# Nanobody design against a Tissierellia bacterium N-acetyltransferase

Target N-acetyltransferase: MKFVRGNYCIYVGYHESDNQAAIRYRDYKDGVKEVYDTVVKSQLSGQGIGKKLVAEMADLARDEGFKIYPTCPYAGKVMLGNPEYEDVLYLG

Starting nanobody, numbered sequentially: QVQLQESGGGLVMTGGSLRLSCAVSGRTDDNLFMAWFRQAPGKEREFVSGMMWDGGITYSADSVKDRFTISRDKTKNTVYLQMNSLKPEDTAVYYCAALRFLVGVLIKDASSYDYWGQGTQVTVSS

Predicted structure:
């Protein structure tokens, strides 16, 4: 399954505006991006795609040198308390 | 809902240790984030340490990491703060706090927390 880095998103599917799964972010403050949406369409549910989207987002943050402020409930639940994401979380 | 009651505060000499307890009653679940805050005279409440009720890694302020450890015992419905190598600047009222992690909260921000204990005084003398 191929994850594509789009404009302020990472997605699985044809295009950043036409896809089966996406994680979306926006600028929050210097060095911090807000992850505000994580959507996996029902035909992909149960395959761990949401967790993989969060992992890809963390790799993007590492590659580009920013922290993630997860306001999306799904991303927050995956990341908070998880040692894999300690290096990229913005918690205030 | 959730009620919190701190205990274990007191007077201790510089370099000493103290263990704070927070009795947690009411409805607890895996979405609960527990934290300790402290407030010194004339200062705002500041985050000390926190963890998810269901476990995982802990988070601590830089000023107390390596000296303070948060833990919890689900069977006793209790959260602890082990404070070692205490310094006079650790003198404060210590508060147990809880929030239900739902959406967009900054765990280090006191305004994010829905539930608070009454506080317990810790005084570190020279």
């Amino acid at each position: 399954m191929k994850f594509v880095r789009g404009n302020y998103c990472i997605y699985v599917g044809y295009h950043e505006s036409d896809n089966q799964a996406a994680i979306r972010y926006r600028d929050y403050k210097d060095g911090v991006k807000e992850v505000y949406d994580t959507v996996v369409k029902s035909q992909l549910s149960g395959q761990g795609i949401g967790k993989k989207l969060v992992a890809e987002m963390a790799d993007l943050a590492r590659d580009e040198g920013f922290k993630i402020y997860p306001t999306c409930p799904y991303a927050g639940k995956v990341m908070l308390g998880n040692p894999e994401y300690e290096d990229v979380l913005y918690l205030g | 809902q959730v009620q919190l009651q701190e205990s274990g505060g007191g007077l201790v000499m510089t370099g000493g240790s103290l263990r704070l307890s927070c009795a947690v009653s009411g409805r607890t679940d895996d979405n609960l984030f527990m934290a300790w805050f402290r407030q010194a005279p004339g200062k705002e409440r500041e985050f000390v340490s926190g963890m998810m009720w269901d476990g995982g890694i802990t988070y601590s302020a830089d000023s107390v990491k390596d000296r303070f450890t948060i833990s919890r015992d689900k069977t006793k419905n209790t959260v602890y703060l082990q404070m070692n190598s205490l310094k006079p600047e650790d003198t404060a009222v210590y508060y147990c706090a809880a929030l239900r992690f739902l959406v967009g909260v900054l765990i280090k921000d006191a305004s994010s927390y829905d539930y608070w204990g009454q506080g317990t005084q810790v005084t570190v003398s020279s």

Every structure and binding effect described here is predicted by computation, not measured.

## Trial 1: Lys108Arg

The binder's CDR3 residue Lys108 lies against target Leu91 and Gly92, with a backbone hydrogen bond to Leu91. Swapping it for arginine is predicted to be neutral, so the starting design remains the incumbent. Arginine keeps these contacts, probably because the bond needs only the backbone. Elsewhere, binder Asp30 gains a salt bridge to target Lys77, without evident benefit.

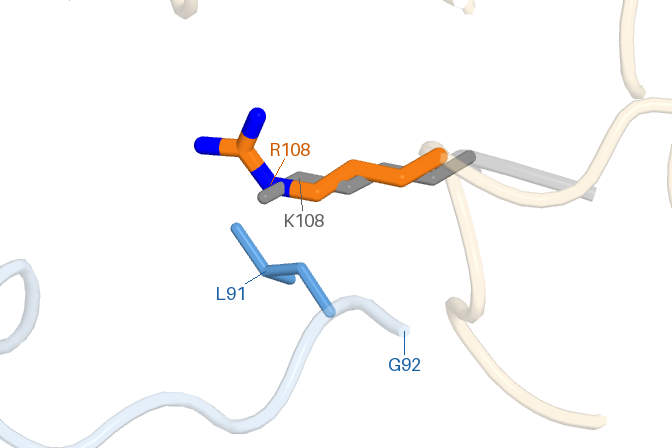
Lys108Arg, with the old side chain gray, the new one orange, and target Leu91 and Gly92 blue. Here and below, any dashes link polar atoms that lie close in one sampled model; the discussion ignores those that don't recur across predictions.

## Trial 2: Asn31Glu+Phe33Met+Gly104Ser

In CDR1, Asn31 hydrogen-bonds to target Lys77 and Phe33 touches target Leu80, while in CDR3 the Gly104 backbone bonds to target Tyr69. The variant is predicted to bind worse and is dropped. It cannot be placed reliably on the target, so contacts do not reveal which swap is responsible.

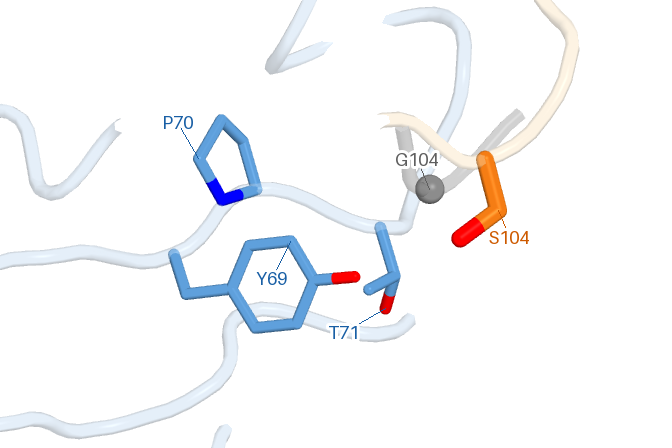
Gly104Ser laid onto the earlier design's pose, near target Tyr69, Pro70 and Thr71.

## Trial 3: Gly104Gln

Only Gly104, the binder's link to target Tyr69, changes here. Predicted affinity falls, and the incumbent stays. No dependable bound arrangement emerges. The loop may need a backbone shape that glycine, lacking a side chain, adopts most easily.

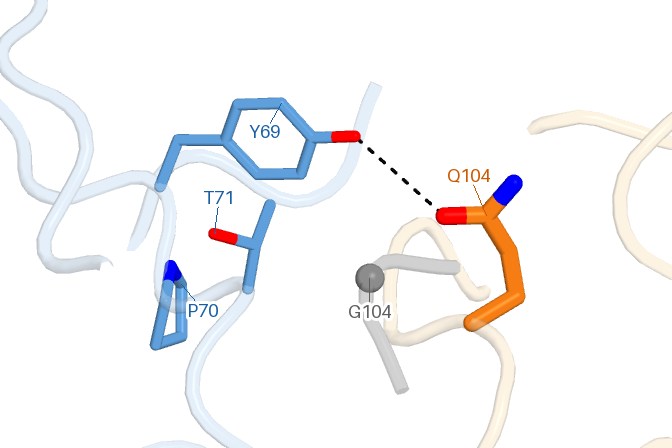
Gly104Gln beside target Tyr69, Pro70 and Thr71.

## Trial 4: Tyr59Thr

Tyr59 in CDR2 contacts target Leu80, Gly81 and Leu91 and hydrogen-bonds to the Gly81 backbone. Threonine is predicted to be beneficial and is carried forward.

Thr59 hydrogen-bonds to target Glu86 and still touches Leu91. The binder shifts: its Ile57 transfers a backbone bond from target Gly81 to Leu80 and settles against Leu80 and Leu89, while its Phe33 leaves Leu80. Removing the bulky ring plausibly lets CDR2 fit these hydrophobic residues more closely.

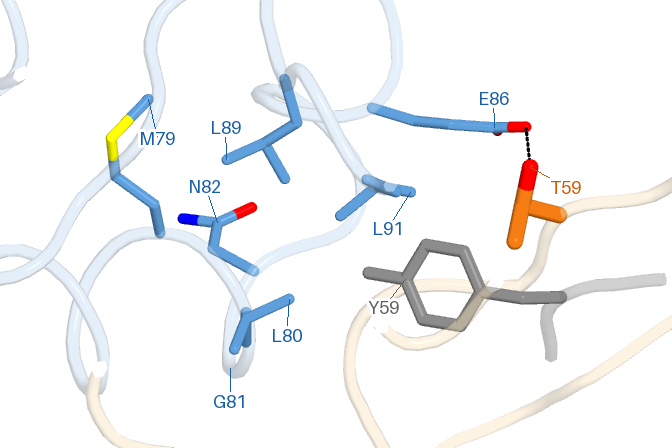
Tyr59Thr with target Leu80, Gly81, Glu86 and Leu91.

## Trial 5: Val103Pro+Lys108Arg

In CDR3, Val103 touches target Pro73, and Lys108 meets target Leu91 and Gly92. The pair gives a better predicted binder, which becomes the incumbent. Pro103 reaches target Thr71 as well as Pro73, and Arg108 preserves lysine's contacts. Proline may stiffen the loop usefully, but arginine's neutral result came before Tyr59Thr, so the two effects are not cleanly separated.

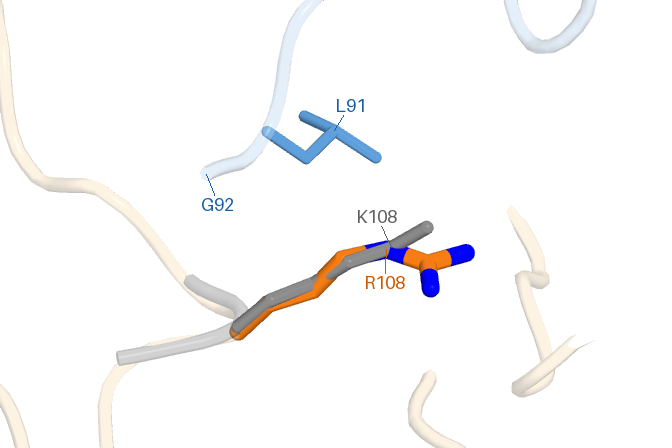
Lys108Arg next to target Leu91 and Gly92.

## Trial 6: Pro103Tyr+Gly104Met+Leu106Ile

Binder Pro103 rests on target Thr71 and Pro73, Gly104 bonds to target Tyr69, and Leu106 nestles among target Tyr69, Tyr90, Leu91 and Gly92. Replacing all three is predicted to be strongly deleterious, and none of the swaps is kept. The model finds no convincing placement. Added bulk and altered branching could distort CDR3, though no single swap can be blamed.

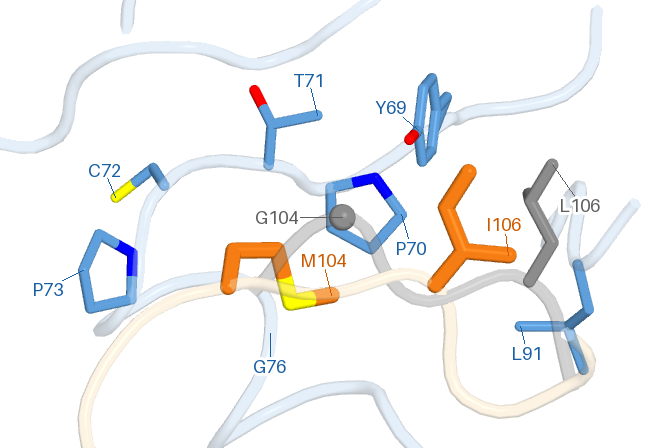
Leu106Ile and Gly104Met near target Tyr69, Thr71, Pro73 and Leu91.

## Trial 7: Gly56Pro+Ile57Val+Phe101Pro

Binder Gly56 grazes the target from Leu80 to Pro83. Its neighbour Ile57 contacts target Leu80, Glu86, Leu89 and Leu91, while CDR3's Phe101 covers target Gly76 and Leu80. Predicted affinity falls steeply, leaving the incumbent in place. The bound geometry is uncertain, but the swaps remove hydrophobic surface, and the prolines may strain both loops.

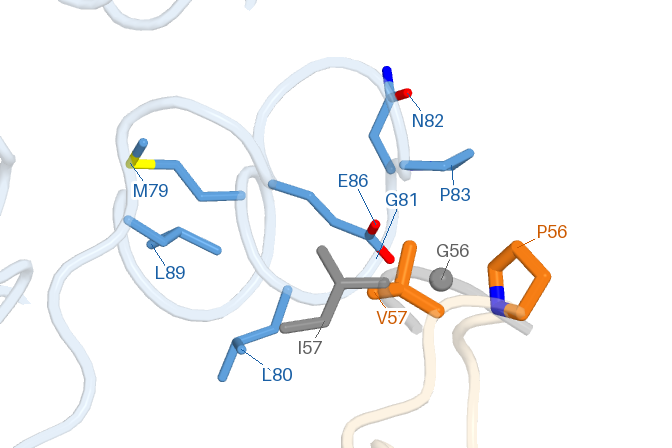
Ile57Val and Gly56Pro with target Leu80, Gly81, Pro83, Glu86 and Leu89.

## Trial 8: Thr59Tyr

This swap restores tyrosine where binder Thr59 bonds to target Glu86 and touches Leu91. The result is a poorer predicted binder, so threonine stays. Tyrosine bonds to the target's Gly81 backbone again, and binder Ile57 loses its hold on target Leu80 and Leu89. This mirrors trial 4, supporting the idea that position 59 governs how Ile57 sits.

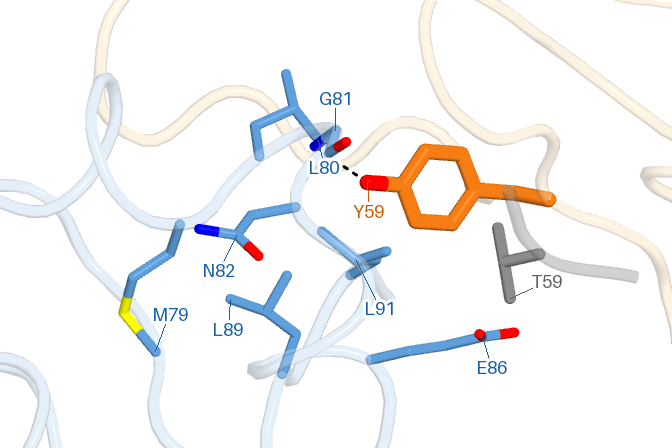
Thr59Tyr with target Leu80, Gly81, Glu86 and Leu91.

## Trial 9: Met34Val

Met34 in CDR1 makes no lasting contact with the target. With valine, the design is predicted to bind better and takes over as the incumbent. Val34 has no steady contact either, so the interface does not explain the gain. An effect on the nanobody's internal packing is possible.

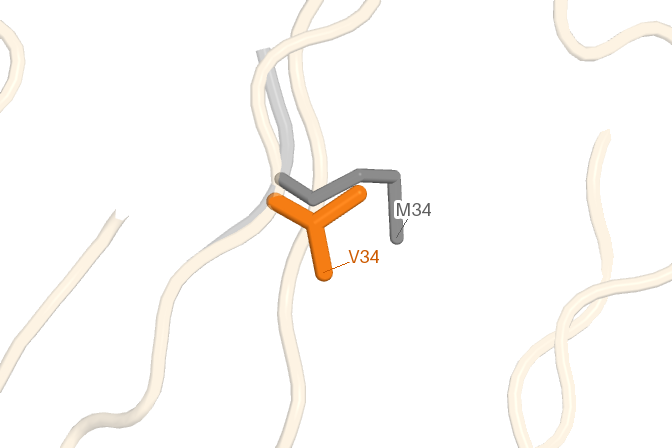
Met34Val, with no target residue close enough to be drawn.

## Trial 10: Asn31Asp+Leu102Lys+Ile107Val

In the incumbent, Asn31 and Leu102 lack stable target contacts, while Ile107 in CDR3 touches target Leu91 and bonds to it backbone to backbone. Predicted affinity rises, and all three swaps are kept.

Asp31 forms a salt bridge with target Lys77, Val107 retains the Leu91 interactions, and Lys102 finds no steady partner. Target Glu86 trades binder Thr59 for the Thr58 backbone, and binder Pro103 leaves target Thr71. The charge pairing may help, but it is not tested alone.

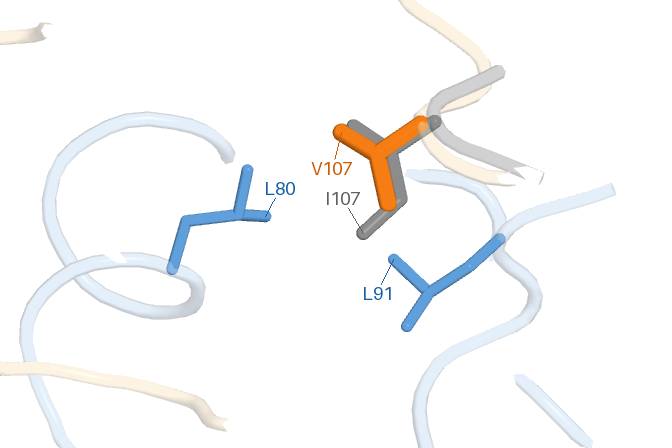
Ile107Val beside target Leu80 and Leu91.

## Trial 11: Gly55Lys+Phe101Val+Asp109Tyr

Binder Phe101 spans target Gly76, Lys77 and Leu80, whereas Gly55 and Asp109 only brush target Gly81 and Gly92, respectively. This combination is predicted to bind far worse and is discarded.

In a shifted pose, Val101 reaches only target Leu80, Lys55 meets target Gly81, and Tyr109 has no consistent contact. The binder loses its Asp31 salt bridge and Ile57's bond to Leu80. Losing the aromatic ring could unseat it, although the other swaps may contribute.

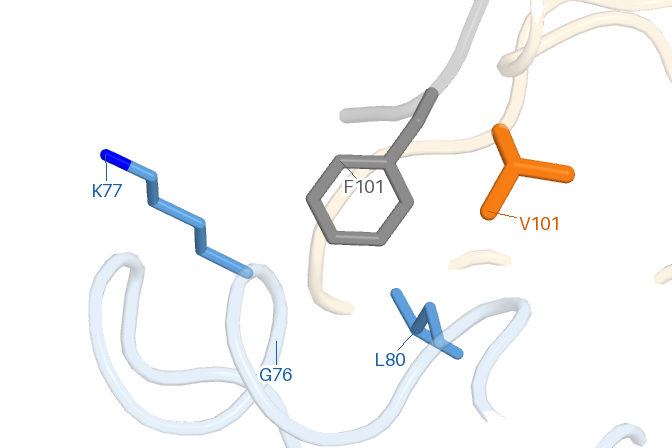
Phe101Val with target Gly76, Lys77 and Leu80.

## Trial 12: Gly55Tyr+Asp109Ile

Gly55 in CDR2 and Asp109 in CDR3 scarcely reach target Gly81 and Gly92. Together, the swaps are predicted to be beneficial and join the incumbent. Tyr55 lies against target Pro83, Ile109 meets target Gly92, and target Glu86 returns from binder Thr58 to Thr59. Aromatic rings often stack well on proline, and extra packing at either edge could explain the gain.

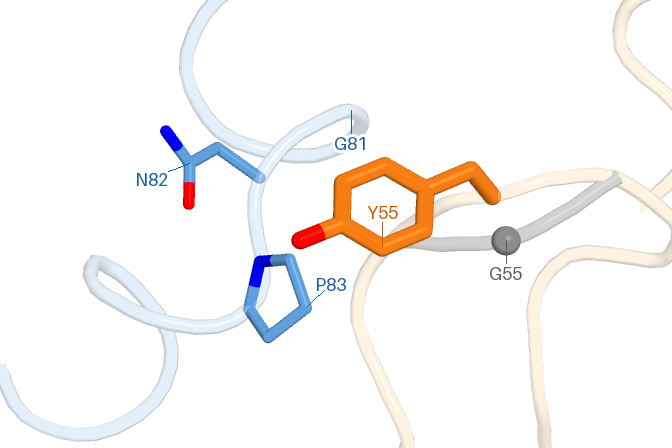
Gly55Tyr near target Gly81, Asn82 and Pro83.

## Trial 13: Gly104Ser

Serine, now on its own, replaces the binder glycine that bonds to target Tyr69. The swap is predicted to be deleterious, so glycine remains. Ser104 keeps the backbone bond and adds contact with target Thr71, so lost contacts cannot account for the result. As with glutamine, a side chain may disfavor the loop's bound shape.

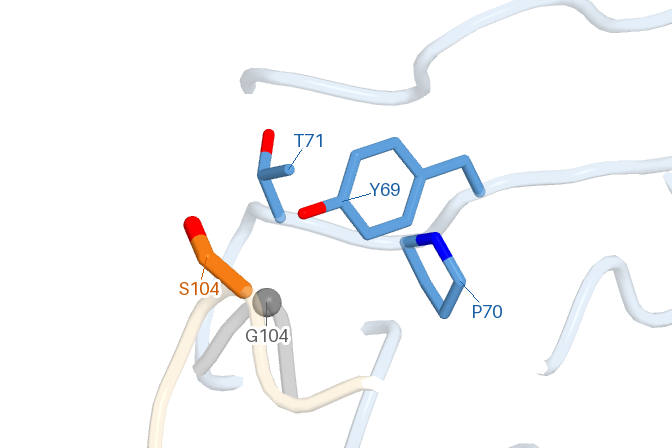
Gly104Ser beside target Tyr69, Pro70 and Thr71.

## Trial 14: Phe101Leu

The ring of binder Phe101 lies across target Gly76, Lys77 and Leu80. Leucine makes a much poorer predicted binder and is not adopted. Leu101 holds no steady contact, the pose moves, and binder Asp31 and Ile57 lose their links to target Lys77 and Leu80. Hydrophobicity alone seems insufficient: this helix apparently calls for a broad, flat ring.

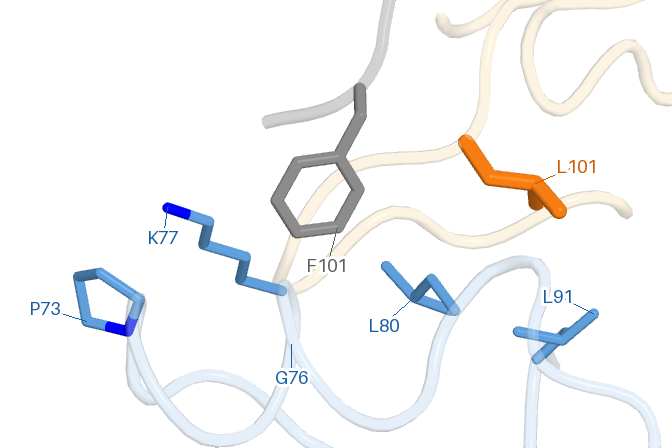
Phe101Leu with target Pro73, Gly76, Lys77 and Leu80.

## Trial 15: Gly104Tyr+Ile109His

Binder Gly104 bonds to target Tyr69, and Ile109 touches target Gly92. With both replaced, predicted affinity falls sharply, and the incumbent stands. Both contacts persist and Tyr104 also reaches target Thr71, but binder Thr59 loses target Glu86. This fits a preference for glycine at 104, though histidine's share is unknown.

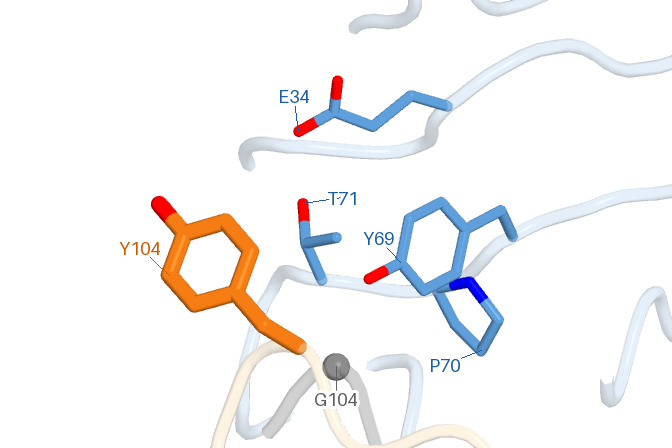
Gly104Tyr near target Glu34, Tyr69, Pro70 and Thr71.

## Trial 16: Ile57Val+Thr59Glu+Ile109Tyr

Binder Ile57 sits among target Leu80, Glu86, Leu89 and Leu91, Thr59 bonds to that same Glu86, and Ile109 touches target Gly92. The variant is predicted to bind much worse and is set aside. No trustworthy pose results. Glu59 might repel Glu86, and valine might underfill the leucine patch, but neither effect is isolated.

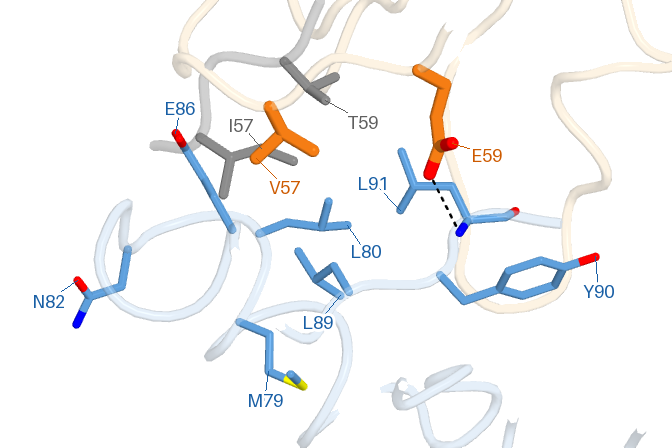
Ile57Val and Thr59Glu with target Leu80, Glu86, Leu89 and Leu91.

## Final design

The best design comes from trial 12 and is predicted to bind far better than the start, with a confidently modelled interface. It carries Asn31Asp+Met34Val+Gly55Tyr+Tyr59Thr+Leu102Lys+Val103Pro+Ile107Val+Lys108Arg+Asp109Ile.

Final sequence: QVQLQESGGGLVMTGGSLRLSCAVSGRTDDDLFVAWFRQAPGKEREFVSGMMWDYGITTSADSVKDRFTISRDKTKNTVYLQMNSLKPEDTAVYYCAALRFKPGVLVRIASSYDYWGQGTQVTVSS

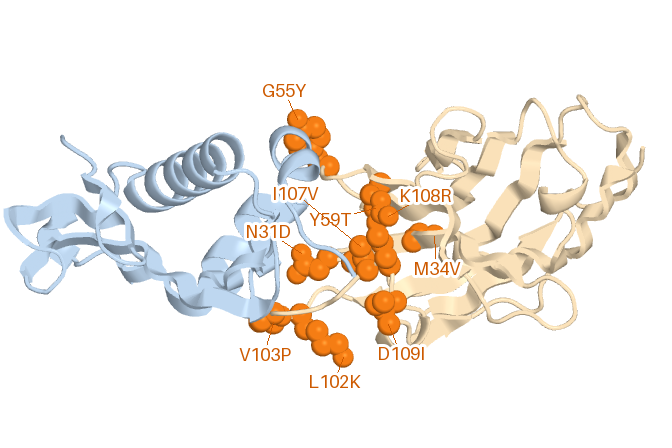
The final complex, with the target pale blue, the binder pale orange and changed side chains as orange spheres.

## What this target wants

The predictions favor a hydrophobic core around target Leu80 and Leu91, supported by backbone hydrogen bonds. The clearest preferences in the binder are aromatic Phe101 against the target helix, Gly104 beside target Tyr69, and small, polar Thr59 near target Glu86, which appears to let Ile57 settle among the leucines. Val34 is also favored, for reasons the contacts leave open.

Nonpolar Leu106 and the backbones of binder residues 107 and 108 hold the target's C-terminal end, with lysine or arginine acceptable at 108. Acidic Asp31 opposite target Lys77, aromatic Tyr55 on target Pro83, and nonpolar Pro103, Val107 and Ile109 are supported only as parts of combinations.

The predictions argue against adding a side chain at 104, trading the ring at 101 for an aliphatic group, or restoring tyrosine at 59. Shortening Ile57 and placing an acid at 59 also look risky, although both are seen only alongside other swaps.